# Nanobody replacements against a plasmid stabilization protein

The target was a plasmid stabilization protein from the Terrabacteria group.

Target sequence: MNSYEIIVTPDAEADLYEIKNYIAKTLLVSDVALNYIRVIRNEMEKLSYMADSIAPVAREPWHSRGVRKISAKNFYIYYRPDEVSGRVYVLNVIYAKRDQLKVLNKMNLYD

Starting nanobody, numbered sequentially rather than by an antibody scheme: EVQLVESGGGLVQPGGSLRLSCAASGFTFSRSSMSWVRQAPGKGLEWVATIFHILGLTDYVDSVKGRFTISRDNAKKSLYLQMNSLRAEDTAVYYCAKHKGDIGRHSFAYRGQGTLVTVSS

Co-folded model of the target and the binder:
Amino acid sequence: MNSYEIIVTPDAEADLYEIKNYIAKTLLVSDVALNYIRVIRNEMEKLSYMADSIAPVAREPWHSRGVRKISAKNFYIYYRPDEVSGRVYVLNVIYAKRDQLKVLNKMNLYD
Amino acid sequence: EVQLVESGGGLVQPGGSLRLSCAASGFTFSRSSMSWVRQAPGKGLEWVATIFHILGLTDYVDSVKGRFTISRDNAKKSLYLQMNSLRAEDTAVYYCAKHKGDIGRHSFAYRGQGTLVTVSS
Repeated sequence: MNSYEIIVTPDAEADLYEIKNYIAKTLLVSDVALNYIRVIRNEMEKLSYMADSIAPVAREPWHSRGVRKISAKNFYIYYRPDEVSGRVYVLNVIYAKRDQLKVLNKMNLYD
Repeated sequence: EVQLVESGGGLVQPGGSLRLSCAASGFTFSRSSMSWVRQAPGKGLEWVATIFHILGLTDYVDSVKGRFTISRDNAKKSLYLQMNSLRAEDTAVYYCAKHKGDIGRHSFAYRGQGTLVTVSS
């Protein structure tokens, strides 16, 4: 069982700020926004021991490049484990109803 | 090398307050989530609070919610725990803790020597 260090990339960090601001501004309920971010953070933390148990996304070239995702509420957490460094790079946090192919095409994989 | 040095513990009466400090070095403090954990006499380690380095999100064990406040100063590489309305059951050695990666709170890779808080009449 691998234990990974979790690295939150600048893109994923920006996504978290955008999600918080959108929920807080649109719904006018800061507690709901913080709770969504807390759930997302909790799922990210599980990647330290779960990252290898999730298959890569099916679509090429991301499958071959090792891109994986997990769900957190209405969001996907895209990540890439690197066995050599022992790190998981959290690449983006994306609303699940967005066009995922468009997201993947613009995604920085930090490889 | 990661170093964490806690201070600010002491003897205090029930209902009183204390502010714990932790000086950190040997890692990029601003990119790390930080936690406080404690160990009461004869018991195992208990997670108390975490401050996430992104958005300043905080989480607390239920028994301290509303009474304790975790905070950080990235410029001073320092972590703090403001403890108010202290109770006898808060008596413990308090440790500043760091996970290996950017985030984590239940797997404590590094901790300091601890600072003793005694809440007693």

All structures and effects described here came from comparing computed models of the complex, and none was measured.

## CDR3 and the target strand

The first mutant, G101L, was predicted to bind far more weakly than the starting design. The glycine had only grazed target E5 and I6, and with leucine the nanobody could not be placed reliably. There was probably too little room for a large side chain against this strand.

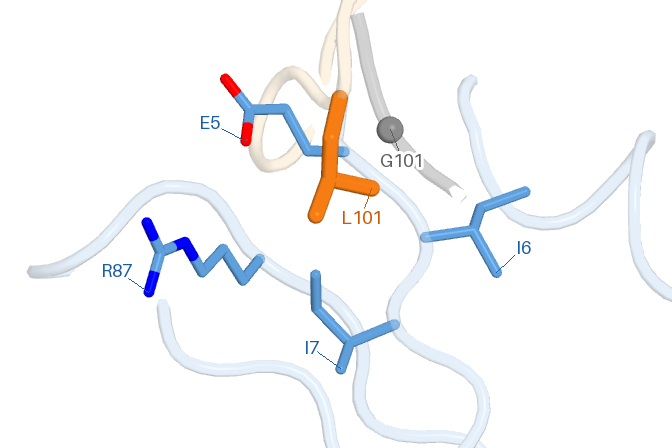
G101L overlaid on the earlier pose near target E5, I6, I7 and R87, with the old residue gray, the new one orange and target residues blue. Only one of the repeated predictions is pictured each time, with dashes for its possible hydrogen bonds; a bond that most other predictions lack is treated as absent in the text.

A109D tightened predicted binding and became the incumbent. Neither alanine nor aspartate made a steady target contact, so the effect was presumably indirect. Elsewhere, binder R105 gained a backbone hydrogen bond to target E45, and binder S107 a hydrogen bond to target E5. Binder I54 lost its packing against target L16, and binder D59 its salt bridge to target R38.

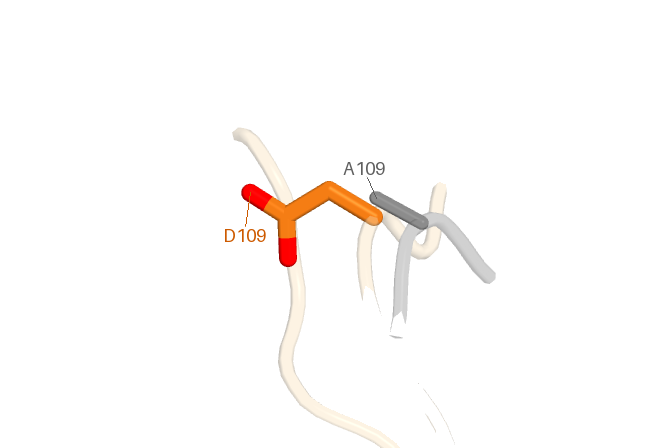
A109D, with no target residue near enough to draw.

With D102L, predicted binding was far weaker than the incumbent's. The aspartate had paired backbone to backbone with target I6, rested against I7 and V8, and hydrogen-bonded to the V8 backbone. The mutant had no dependable pose, perhaps because a leucine side chain cannot accept that last bond.

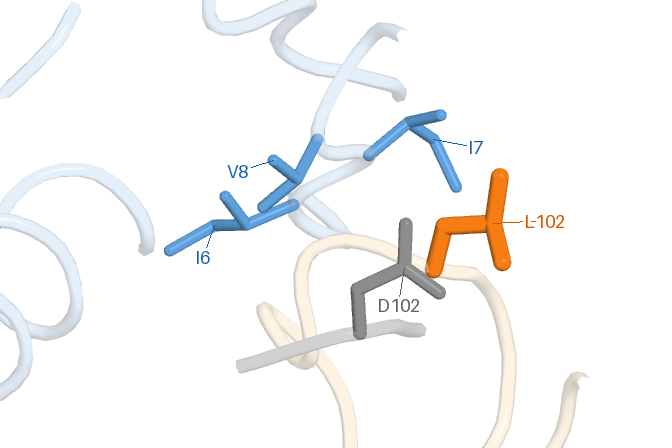
D102L overlaid on the earlier pose beside target I6, I7 and V8.

## CDR2, the target helices and nearby CDR1

H53R was predicted to bind more tightly, and it joined A109D in the incumbent. Histidine had made no lasting contact, whereas arginine formed a salt bridge with target E13 and a hydrogen bond to the backbone of target V8. Its length and positive charge seemed to suit a spot between helix and strand, although binder L55 lost its backbone hydrogen bond to target Y17.

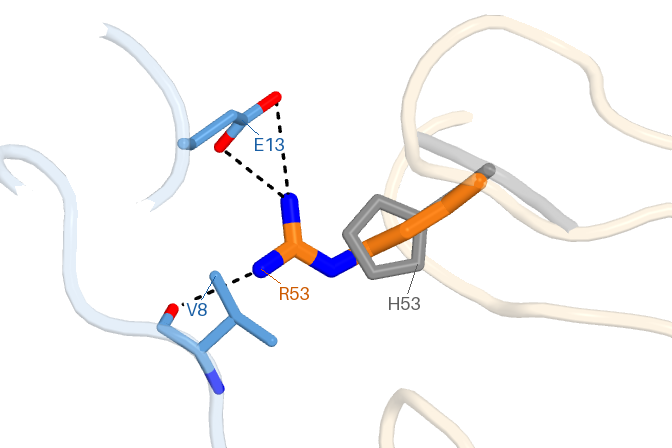
H53R with target V8 and E13.

T58P weakened predicted binding. Threonine had made a backbone hydrogen bond to target R38, which proline merely brushed. Binder L55 regained its bond to target Y17 and binder L57 packed against target L34, but binder I103 lost a backbone hydrogen bond to target R41. The proline ring may have held the main chain in a less suitable shape.

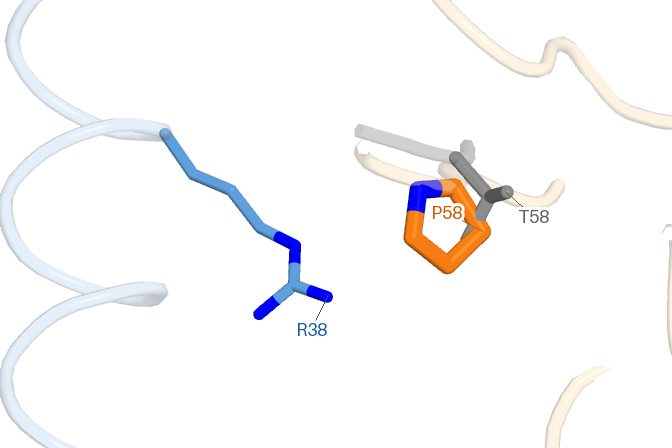
T58P with target R38.

In CDR1, S33T left predicted binding essentially unchanged and was not kept. Neither residue touched the target steadily, and the extra methyl group was apparently tolerated.

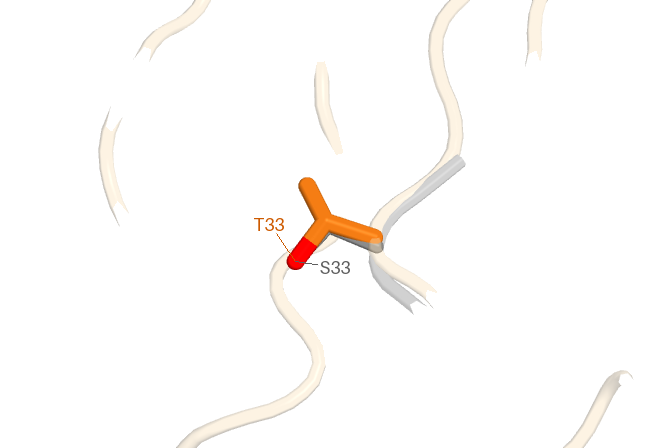
S33T, with no target residue within drawing range.

The L55E mutant was expected to bind far more weakly. Leucine had nestled against L16, Y17, K20 and I37 on the target helices, and glutamate left no credible arrangement of the complex. Burying a charge in this largely nonpolar patch probably cost more than target K20 could repay.

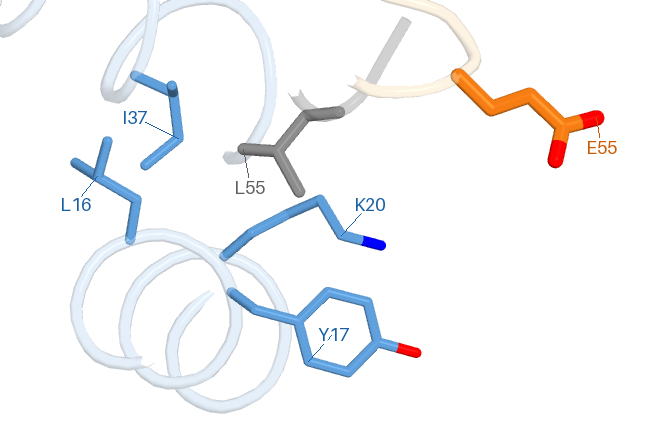
L55E overlaid on the earlier pose among target L16, Y17, K20 and I37.

## The strand edge and the helical patch

S107I, in CDR3, was predicted to bind more weakly. Serine had hydrogen-bonded to target E5, while isoleucine only skimmed target Y4. Binder G101 also lost its backbone hydrogen bond to E5, suggesting that the hydroxyl had helped to seat the loop in this incumbent.

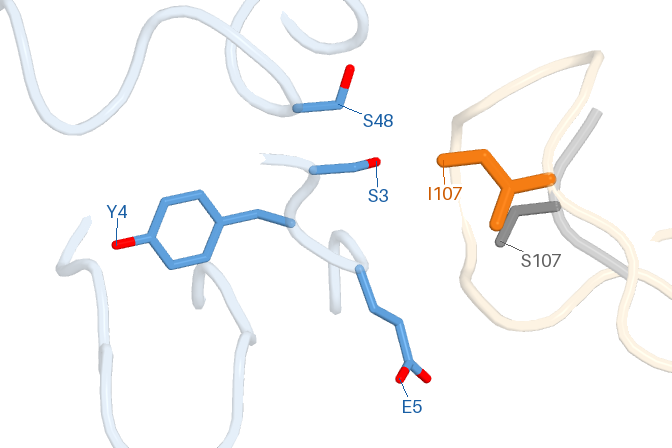
S107I with target S3, Y4, E5 and S48.

Predicted binding fell steeply with D102S. The aspartate's backbone pairing with target I6 and its hydrogen bond and packing at target V8 gave way to an uncertain pose. Since both a small polar residue and leucine fared badly, the site likely depended on the carboxylate's particular reach and bonding geometry.

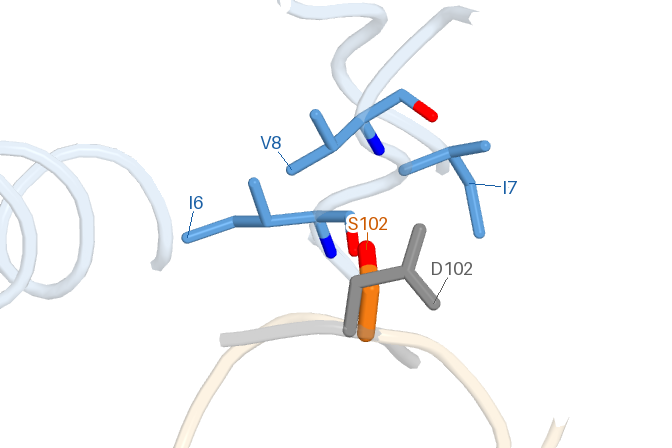
D102S overlaid on the earlier pose beside target I6, I7 and V8.

L55G was modelled as binding much more weakly. Glycine had no side chain to offer target L16, Y17, K20 and I37, and the nanobody found no settled position. As no charge had been introduced, the leucine's packing itself appeared to matter.

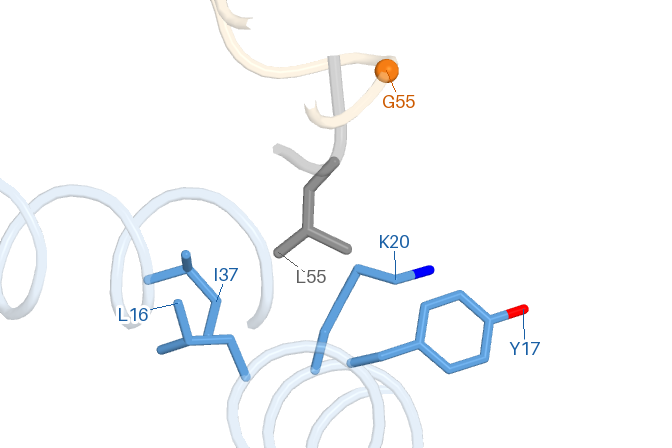
L55G overlaid on the earlier pose among target L16, Y17, K20 and I37.

## CDR1 and the beginning of CDR3

For S33D, the prediction was far weaker binding. Serine had no steady target contact to lose, yet the mutant could not be positioned with confidence, so the contacts did not explain the result. Given that threonine was tolerated, a charge may have been hard to accommodate here, even with target R41 nearby.

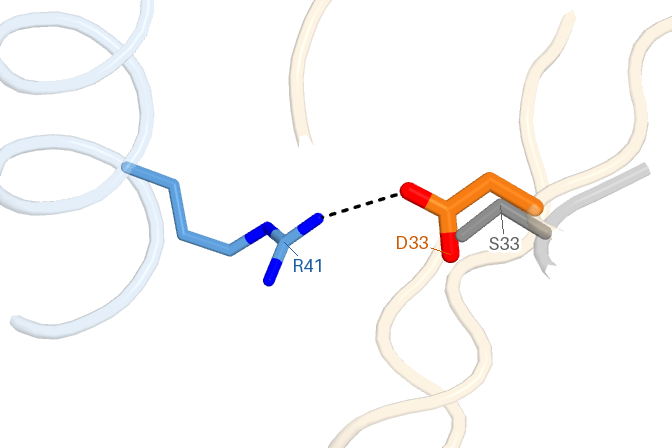
S33D with target R41.

K100P was predicted to bind far more weakly than the incumbent. Lysine had lain against target E5, and the proline mutant yielded no trustworthy pose. Proline removes a backbone NH and restricts the chain, which could have distorted the stretch of CDR3 that met the strand.

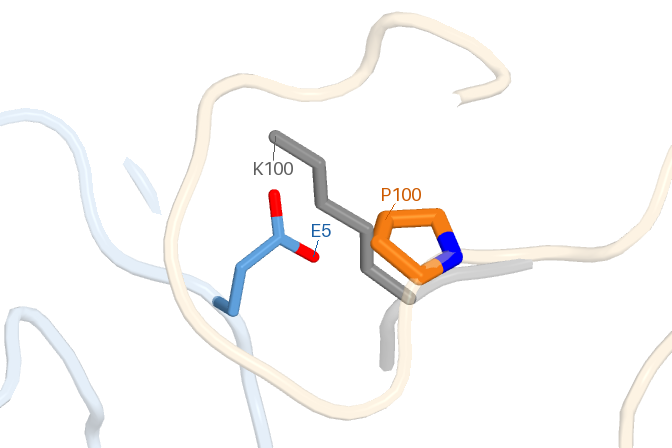
K100P overlaid on the earlier pose beside target E5.

G101Y greatly weakened predicted binding. In the incumbent, glycine made a backbone hydrogen bond to target E5, but with tyrosine no reliable complex emerged. Like leucine, the ring was probably too bulky for such a close approach, though a need for glycine's backbone flexibility would also fit both results.

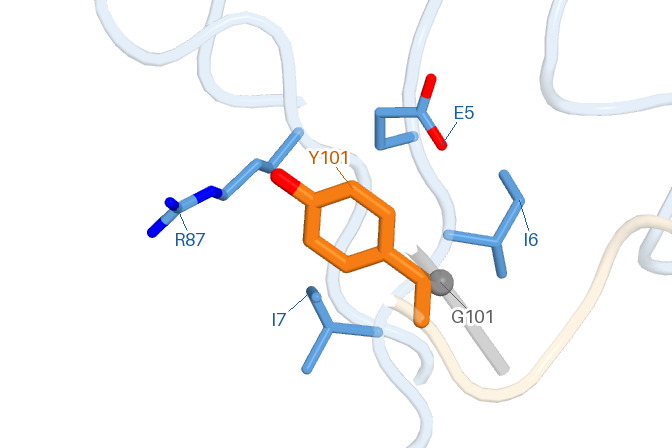
G101Y with target E5, I6, I7 and R87.

Tighter binding was predicted for H99N, which was carried forward with H53R and A109D. Neither histidine nor asparagine held a steady target contact, and binder S107 lost its hydrogen bond to target E5. The contacts therefore did not account for the gain, which may have arisen within the loop.

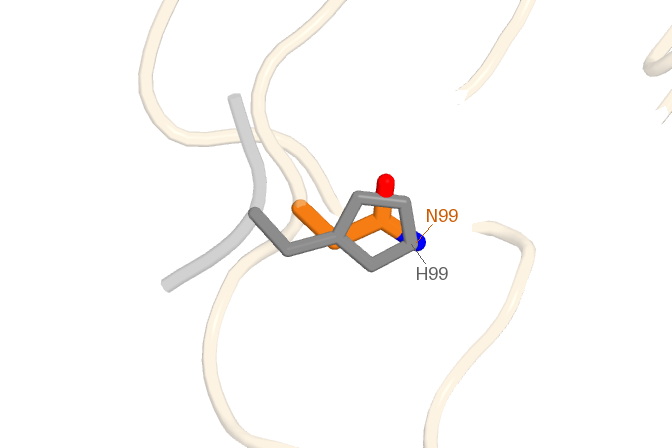
H99N, with no target residue close enough to show.

## CDR2 around target E13 and Y17

R53F was predicted to bind more weakly than the new incumbent. Phenylalanine gave up arginine's salt bridge to target E13 and its bond to the target V8 backbone, making only glancing contact with E13 and Y17. Binder R31 picked up a salt bridge to E13 and binder D102 packed against target I7, while binder I103 lost its packing on V8. The new contacts apparently did not cover the losses.

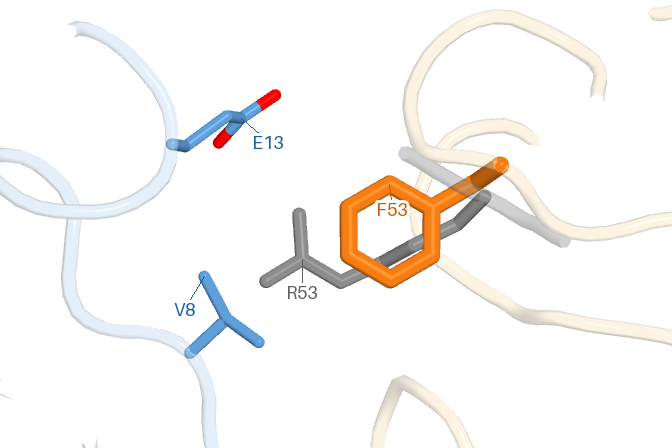
R53F with target V8 and E13.

L55Y gave much weaker predicted binding. Tyrosine still packed against target L16, Y17, K20 and I37, and even added a hydrogen bond to the Y17 backbone. However, binder I54 lost its packing on target E13, binder T58 its backbone bond to target R38, and binder R105 its packing on target R41. The larger ring may have kept its own contacts by displacing other parts of the interface.

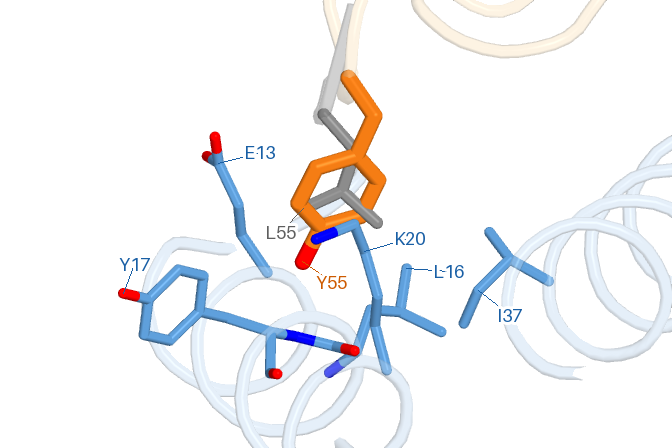
L55Y with target E13, L16, Y17, K20 and I37.

R53W was expected to bind about as tightly as the incumbent, and arginine stayed. Tryptophan traded arginine's polar bonds for packing against target E13, a contact that binder I54 lost. Binder R31 again formed a salt bridge with E13, and binder L57 gained packing on target L34. Because the R31 bridge also appeared with phenylalanine, the added packing was the likelier reason that tryptophan held level.

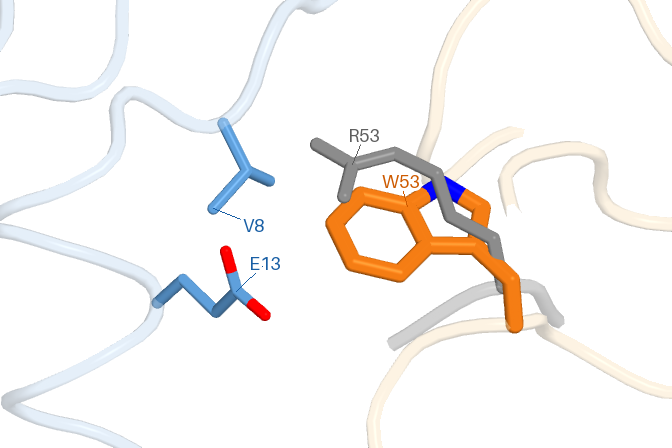
R53W with target V8 and E13.

## The whole interface

The best design overall carried H53R+H99N+A109D. It was predicted to bind far more tightly than the start, with a confidently modelled interface.

Final sequence: EVQLVESGGGLVQPGGSLRLSCAASGFTFSRSSMSWVRQAPGKGLEWVATIFRILGLTDYVDSVKGRFTISRDNAKKSLYLQMNSLRAEDTAVYYCAKNKGDIGRHSFDYRGQGTLVTVSS

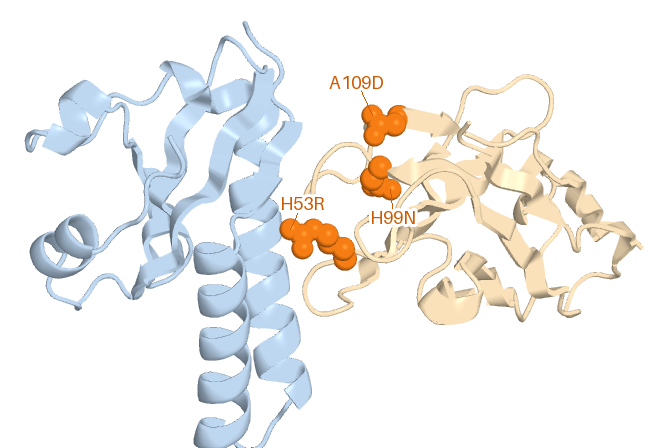
The final complex, with the target pale blue, the binder pale orange and the side chains that differ from the start as orange spheres.

On the target helices, the predictions favored a medium-sized hydrophobic side chain at binder position 55, where leucine far outperformed glutamate, glycine and tyrosine. Around it, binder F52, I54 and L57 supplied packing, and binder T58 bonded through its backbone to target R38. Position 53 did best with a residue that engaged target E13, either arginine through charge or tryptophan through packing.

Along the target strand, the predictions favored glycine at binder position 101 and aspartate at 102, which together hydrogen-bonded to target E5, I6 and V8. Binder I103 packed between strand and helix, and binder R105 formed a salt bridge with target E45, though neither was varied. Asparagine at binder position 99 and aspartate at 109 were preferred without steady contacts of their own. The binder replacements to avoid, by these predictions, were bulky residues at 101, leucine or serine at 102, proline at 58 or 100, aspartate at 33, phenylalanine at 53, isoleucine at 107, and an acidic, absent or oversized side chain at 55.